# Reading a minibinder's interface with Entamoeba ribosomal protein L14

A lone phenylalanine is the only aromatic residue in a largely helical site otherwise rich in lysines and isoleucines. The site belongs to our target, the putative 60S ribosomal protein L14 of Entamoeba, and we approach it with a 94-residue minibinder.

Target sequence: MVFSRFVEVGRVVLMKTGPFASKLAVIVEILDHNRVLVDGPQAITGVPRQVVNLNTISLTSFVVNKVTRGMTHKKLCLRFTQDAIIKRFNKTATGKAIEKRILREKMTDFDKFQVSIINRKINAAAKIAVSKKAH

Starting binder: DIQDDVRALLEAYRDKLGDKARELIEILDRIQRGEYSRVEYYRRLVDFNRRALDAFIDLMARDAEFAERYIDNIRYLAAYYVSYARELRYLLSQ

Every structure here is computed, and every gain, loss or tie is an estimate rather than a measurement.

The starting binder meets the target mainly through helices 3 and 4. Each variant is made from, and compared with, the best design so far, which we call the incumbent.

## 1. A67L

Predicted affinity for the A67L variant goes down. The binder's Ala67, in helix 4, only grazes the target's Ala129, and the leucine version cannot be placed on the target with confidence. A light contact need not mean spare room, and the larger side chain may crowd the interface.

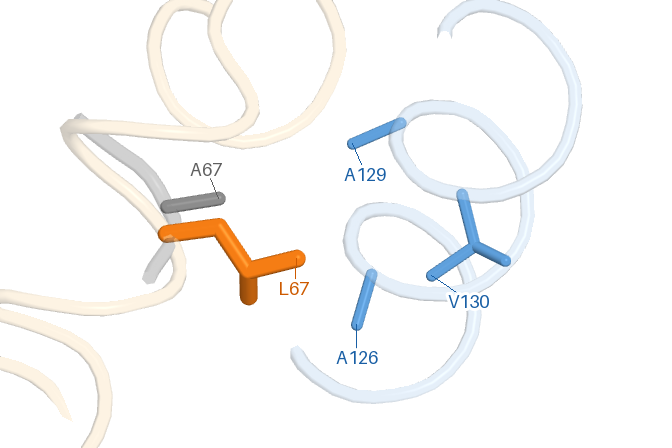
A67L near the target's Ala126, Ala129 and Val130, with the old side chain gray, the new one orange and target residues blue. In every panel, a dashed line is a polar contact in that particular model; the text counts only contacts that most of the models share.

## 2. V82T

As a binder, V82T is presumably inferior to the incumbent. Val82, in helix 4, rests against the target's Asp111, Gln114 and Val115; the variant has no reliable pose. Threonine keeps valine's shape but exchanges a methyl for a hydroxyl, which suggests that this spot prefers a nonpolar group.

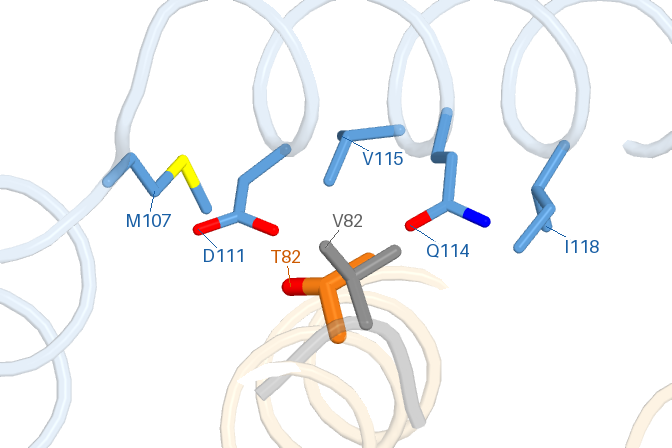
V82T with the target's Met107, Asp111, Gln114, Val115 and Ile118.

## 3. Y80F

With Y80F, affinity will probably decrease. Tyr80, in helix 4, hydrogen-bonds to the target's Glu99 and lies against both that residue and Leu103. Phenylalanine keeps the ring but lacks the hydroxyl, and its binding geometry is uncertain. The missing hydrogen bond is a likely cause.

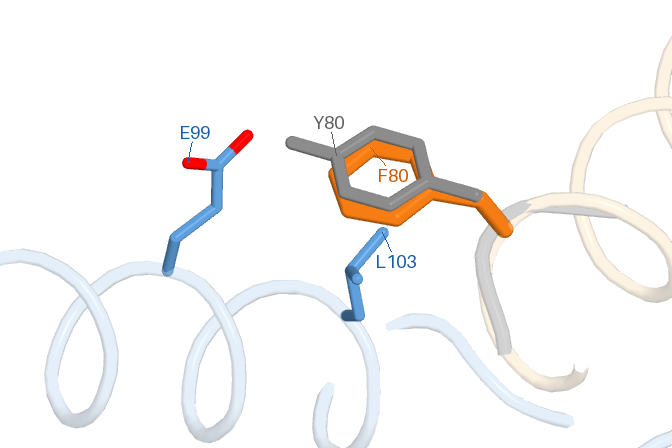
Y80F laid onto the earlier design's pose, beside the target's Glu99 and Leu103.

## 4. Y80H

Predicted affinity rises with Y80H. Like tyrosine, histidine hydrogen-bonds to the target's Glu99 and touches Glu99 and Leu103, while the binder's Tyr76 trades contact with target Lys100 for Lys96. The smaller ring may fit more comfortably, though such similar contacts do not really explain the gain. This variant becomes the incumbent.

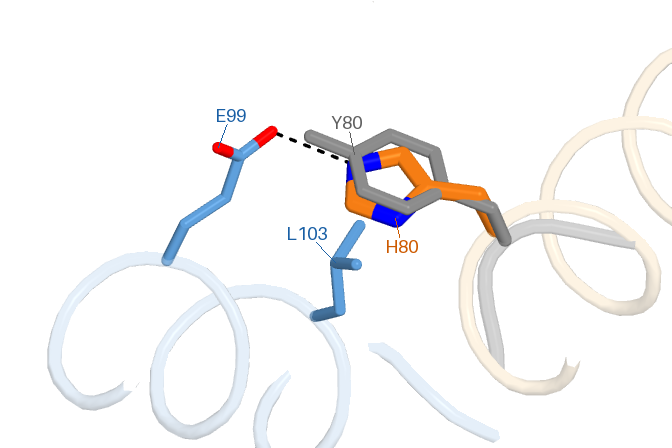
Y80H beside the target's Glu99 and Leu103.

## 5. M60L

M60L presumably leaves the binder on par with the incumbent. Met60, in helix 3, touches the target's Ile122; leucine keeps that contact and adds Ala125. Elsewhere the binder gains some interactions, including a salt bridge from Glu68 to target Lys133, and loses others, including Arg86's hydrogen bond to the backbone of target Lys106. These changes may cancel, and Met60 stays.

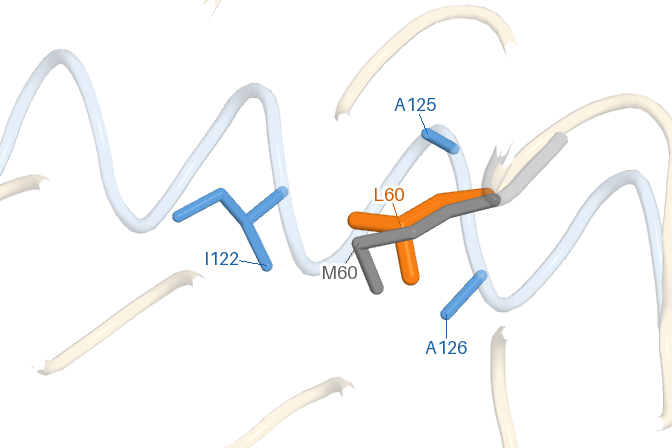
M60L with the target's Ile122, Ala125 and Ala126.

## 6. H80Q

Given H80Q, affinity is likely to fall. His80 offers the target's Glu99 a hydrogen bond and Leu103 a flat surface, whereas the glutamine variant finds no dependable placement. Glutamine can donate a hydrogen bond but has no ring, and phenylalanine has the opposite limitation. Position 80 therefore seems to want both features, as tyrosine and histidine provide.

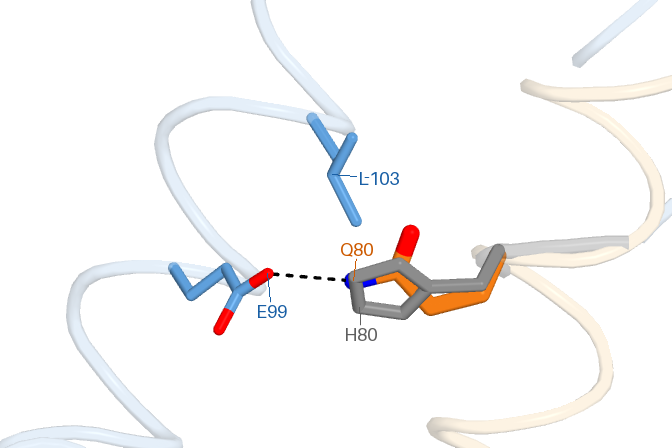
H80Q beside the target's Glu99 and Leu103.

## 7. R89H

Computed affinity drops for R89H. Arg89, in helix 4, leans on the target's phenylalanine, Phe110, and forms a salt bridge with Asp111. With histidine, the modelled complex becomes uncertain. Being shorter and mostly uncharged, histidine is probably a poor replacement in that ion pair.

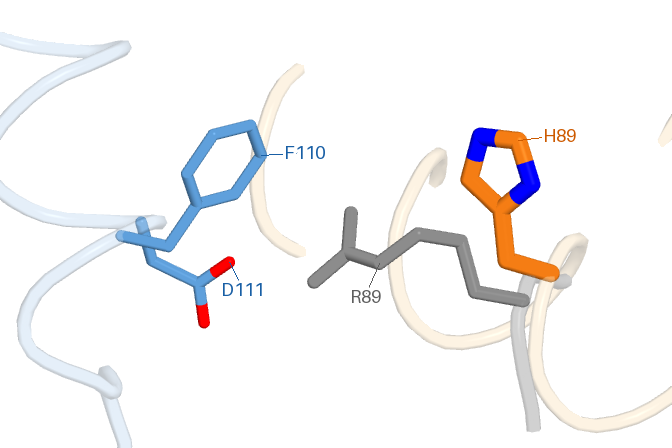
R89H with the target's Phe110 and Asp111.

## 8. Y76I

In binding the target, Y76I presumably matches the incumbent. Tyr76, in helix 4, touches the target's Lys96 and Glu99 and hydrogen-bonds to the latter; isoleucine retains only the Lys96 contact. Meanwhile, binder Asn73 gains a hydrogen bond to Lys96, and binder Ala79 settles against target Leu103. The tyrosine's hydrogen bond appears replaceable, but the substitution is not kept.

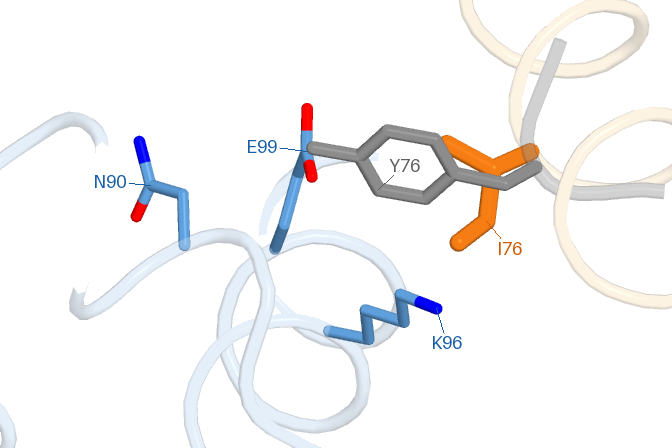
Y76I near the target's Asn90, Lys96 and Glu99.

## 9. R89A

R89A will probably reduce affinity. Alanine removes both the charge that pairs with the target's Asp111 and the long side chain that meets Phe110, and no trustworthy pose emerges. Together with R89H, this suggests that arginine's reach and charge matter, although neither variant separates the two.

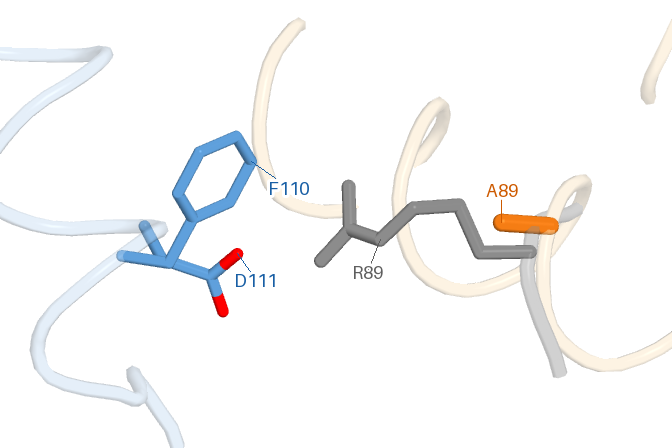
R89A with the target's Phe110 and Asp111.

## 10. V82N

Predicted affinity falls sharply for V82N. Valine's contacts with the target's Asp111, Gln114 and Val115 give way to an arrangement too uncertain to interpret. Asparagine is more polar than threonine and also loses valine's shape. Its larger penalty fits the idea that covering a polar group here costs favorable interactions with water.

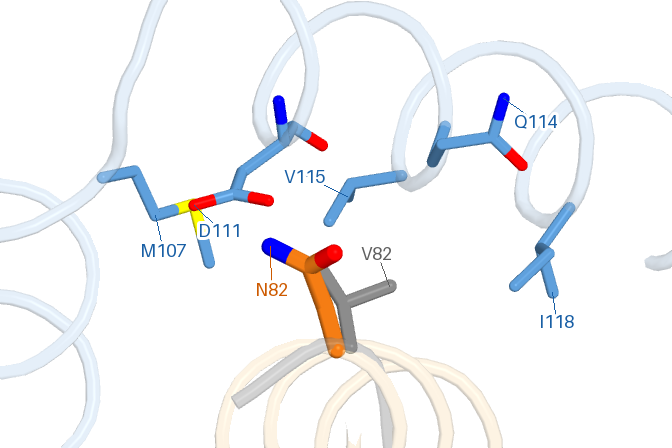
V82N laid onto the earlier design's pose, with the target's Met107, Asp111, Gln114, Val115 and Ile118.

## 11. D5Y

D5Y presumably makes a weaker binder than the incumbent. Asp5 sits in helix 1, apart from the main binding helices, and forms a salt bridge with the target's Lys91. The tyrosine variant cannot be positioned reliably. Losing that charge pair may be responsible, though the added bulk could also contribute.

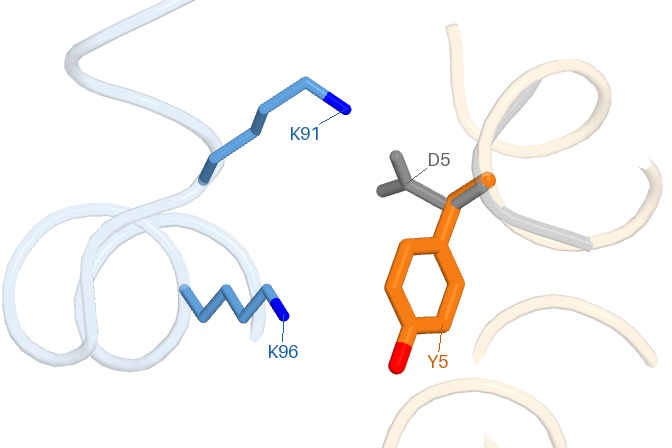
D5Y laid onto the earlier design's pose, near the target's Lys91 and Lys96.

## 12. Y76M

With Y76M, affinity will probably increase. Methionine gives up tyrosine's contacts with the target's Lys96 and Glu99, hydrogen bond included, and lies against Lys100 instead. A lysine has a hydrocarbon stem beneath its charged tip, and flexible methionine may follow that surface better than a rigid ring or branched isoleucine. This variant, carrying His80 and Met76, becomes the incumbent.

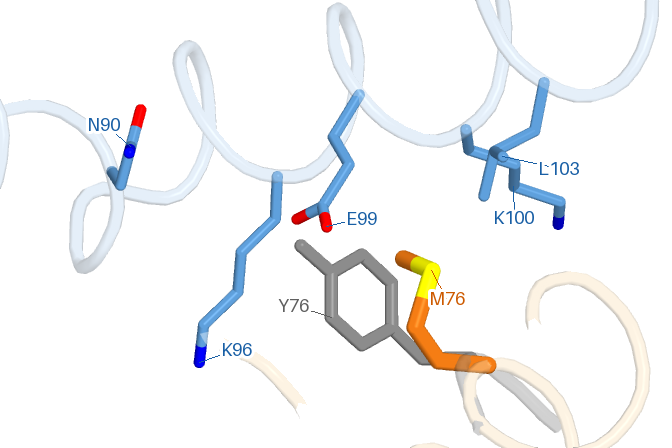
Y76M with the target's Asn90, Lys96, Glu99, Lys100 and Leu103.

## 13. R86M

Predicted affinity declines with R86M. Arg86, in helix 4, touches the target's Lys106 and Asp111, hydrogen-bonding to the backbone of the first and forming a salt bridge with the second. Methionine still touches both and adds Met107, but makes neither polar interaction. Binder Arg89 also loses contact with target Phe110. Extra nonpolar contact apparently cannot replace what the charged group supplies.

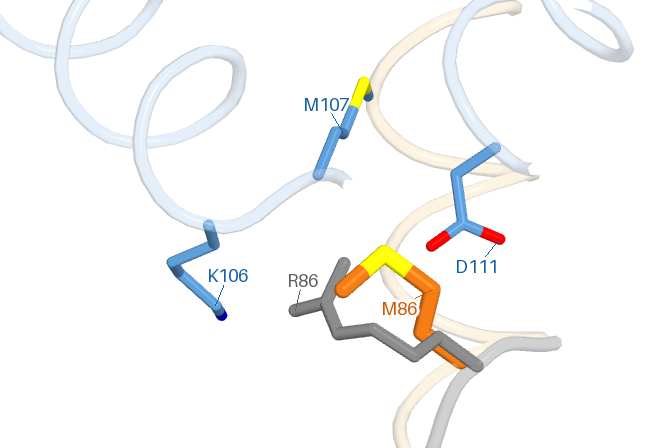
R86M with the target's Lys106, Met107 and Asp111.

## 14. R75K

R75K presumably binds about as well as the incumbent. Arg75, in helix 4, lies against the target's Ile122 and hydrogen-bonds to Asn123. Lysine does both and also reaches Asn119. Elsewhere, binder Ala67 gains target Ala126, while binder Ile57 and Ala61 lose target Lys121 and Ile128, respectively. Either long, basic side chain seems adequate, and Arg75 remains.

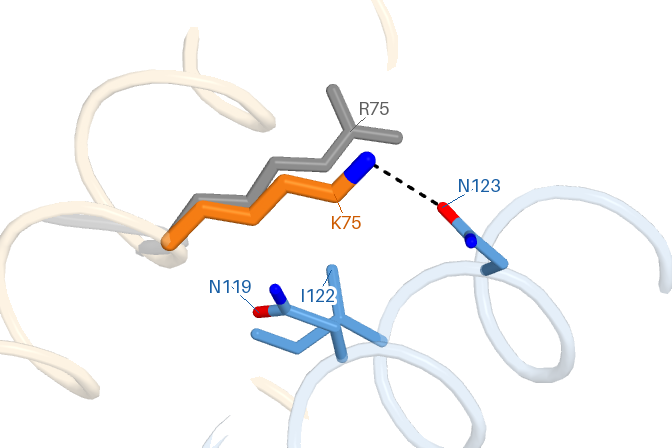
R75K with the target's Asn119, Ile122 and Asn123.

## 15. A61S

Given A61S, affinity will probably stay put. Ala61, in helix 3, touches the target's Ala125 and Ile128, and serine keeps only Ala125. The Ile128 contact thus seems to contribute little, and a small polar group is tolerated here. The incumbent keeps its alanine.

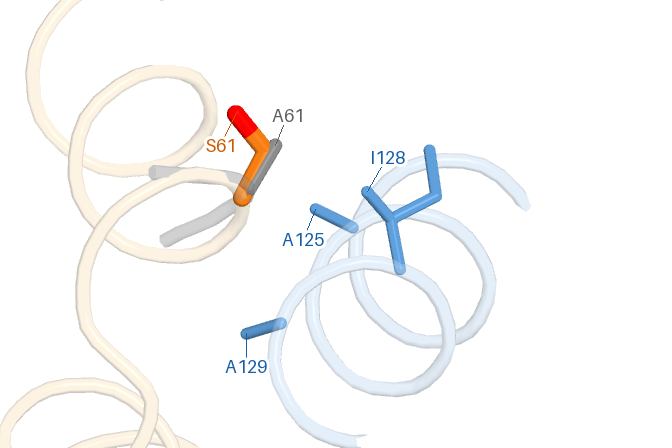
A61S with the target's Ala125, Ile128 and Ala129.

## 16. V82I

Predicted affinity is about the same for V82I. Isoleucine preserves valine's contacts with the target's Asp111, Gln114 and Val115 and extends to Ile118. Set beside the threonine and asparagine results, this suggests that nonpolar character matters more than an additional contact. Val82 is retained.

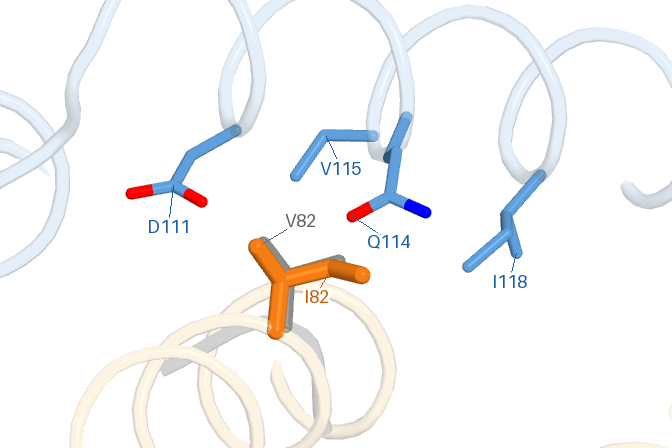
V82I with the target's Asp111, Gln114, Val115 and Ile118.

## 17. A79L

As a binder, A79L is presumably superior to the incumbent. Ala79, in helix 4, only brushes the target's Leu103, Met107 and Val115. Leucine nestles against Leu103, Val115 and Lys100, although binder Val82 loses contact with target Gln114. The larger side chain probably fills an underused hydrophobic space, which the same substitution at position 67 may not have available. This variant becomes the incumbent.

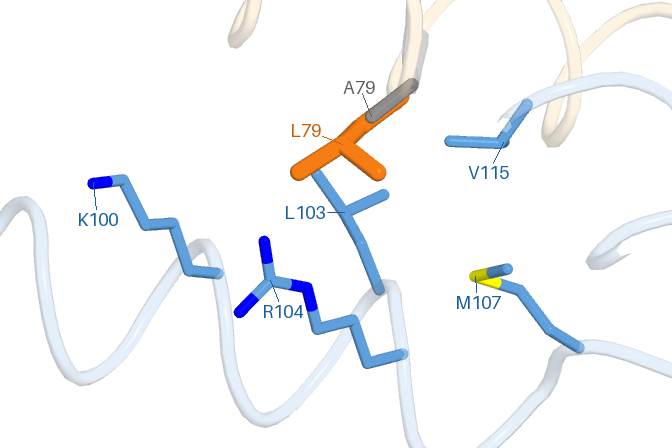
A79L with the target's Lys100, Leu103, Arg104, Met107 and Val115.

## The resulting design

The best design overall is Y76M/A79L/Y80H, with all three substitutions in helix 4. It is predicted to bind far better than the starting design, and its interface is modelled with confidence. In this complex, Met76 touches the target's Lys96 and Glu99 as well as Lys100.

Final binder: DIQDDVRALLEAYRDKLGDKARELIEILDRIQRGEYSRVEYYRRLVDFNRRALDAFIDLMARDAEFAERYIDNIRMLALHYVSYARELRYLLSQ

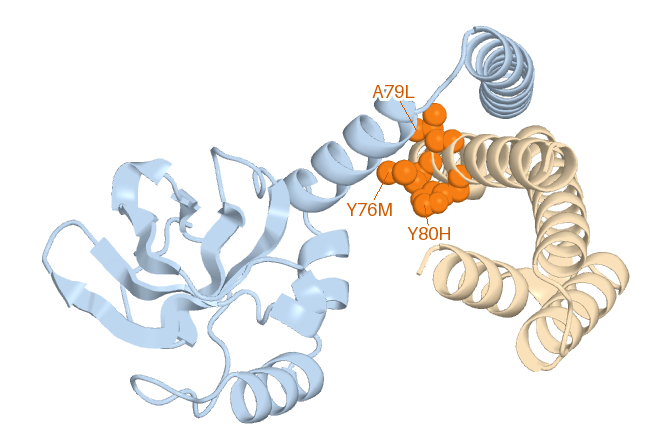
The whole final complex, with the target pale blue, the binder pale orange and side chains that differ from the start as orange spheres.

## What this target wants from a binder

The predictions favor nonpolar packing along the site, supported by specific polar interactions. On the binder, that means flexible methionine at 76 against target Lys100, leucine at 79 against target Leu103 and Val115, and valine or isoleucine at 82. Binder Ile57, Met60, Ile71 and Ile74 gather around target Ile122, while Ala78 and Tyr81 cover target Ile118. Of these supporting positions, only 60 is tested, and it also accepts leucine.

Among polar groups, the predictions favor a hydrogen-bonding ring at binder position 80 facing target Glu99, with histidine preferred to tyrosine. They also favor arginines at 86 and 89 paired with target Asp111, the latter resting on Phe110, and aspartate over tyrosine at 5. Position 75 takes arginine or lysine toward target Asn123, and 61 takes alanine or serine.

The changes to avoid, on these estimates, are polar side chains at 82, loss of either the ring or the hydrogen-bond donor at 80, removal of the charge at 5, 86 or 89, and leucine's bulk at 67.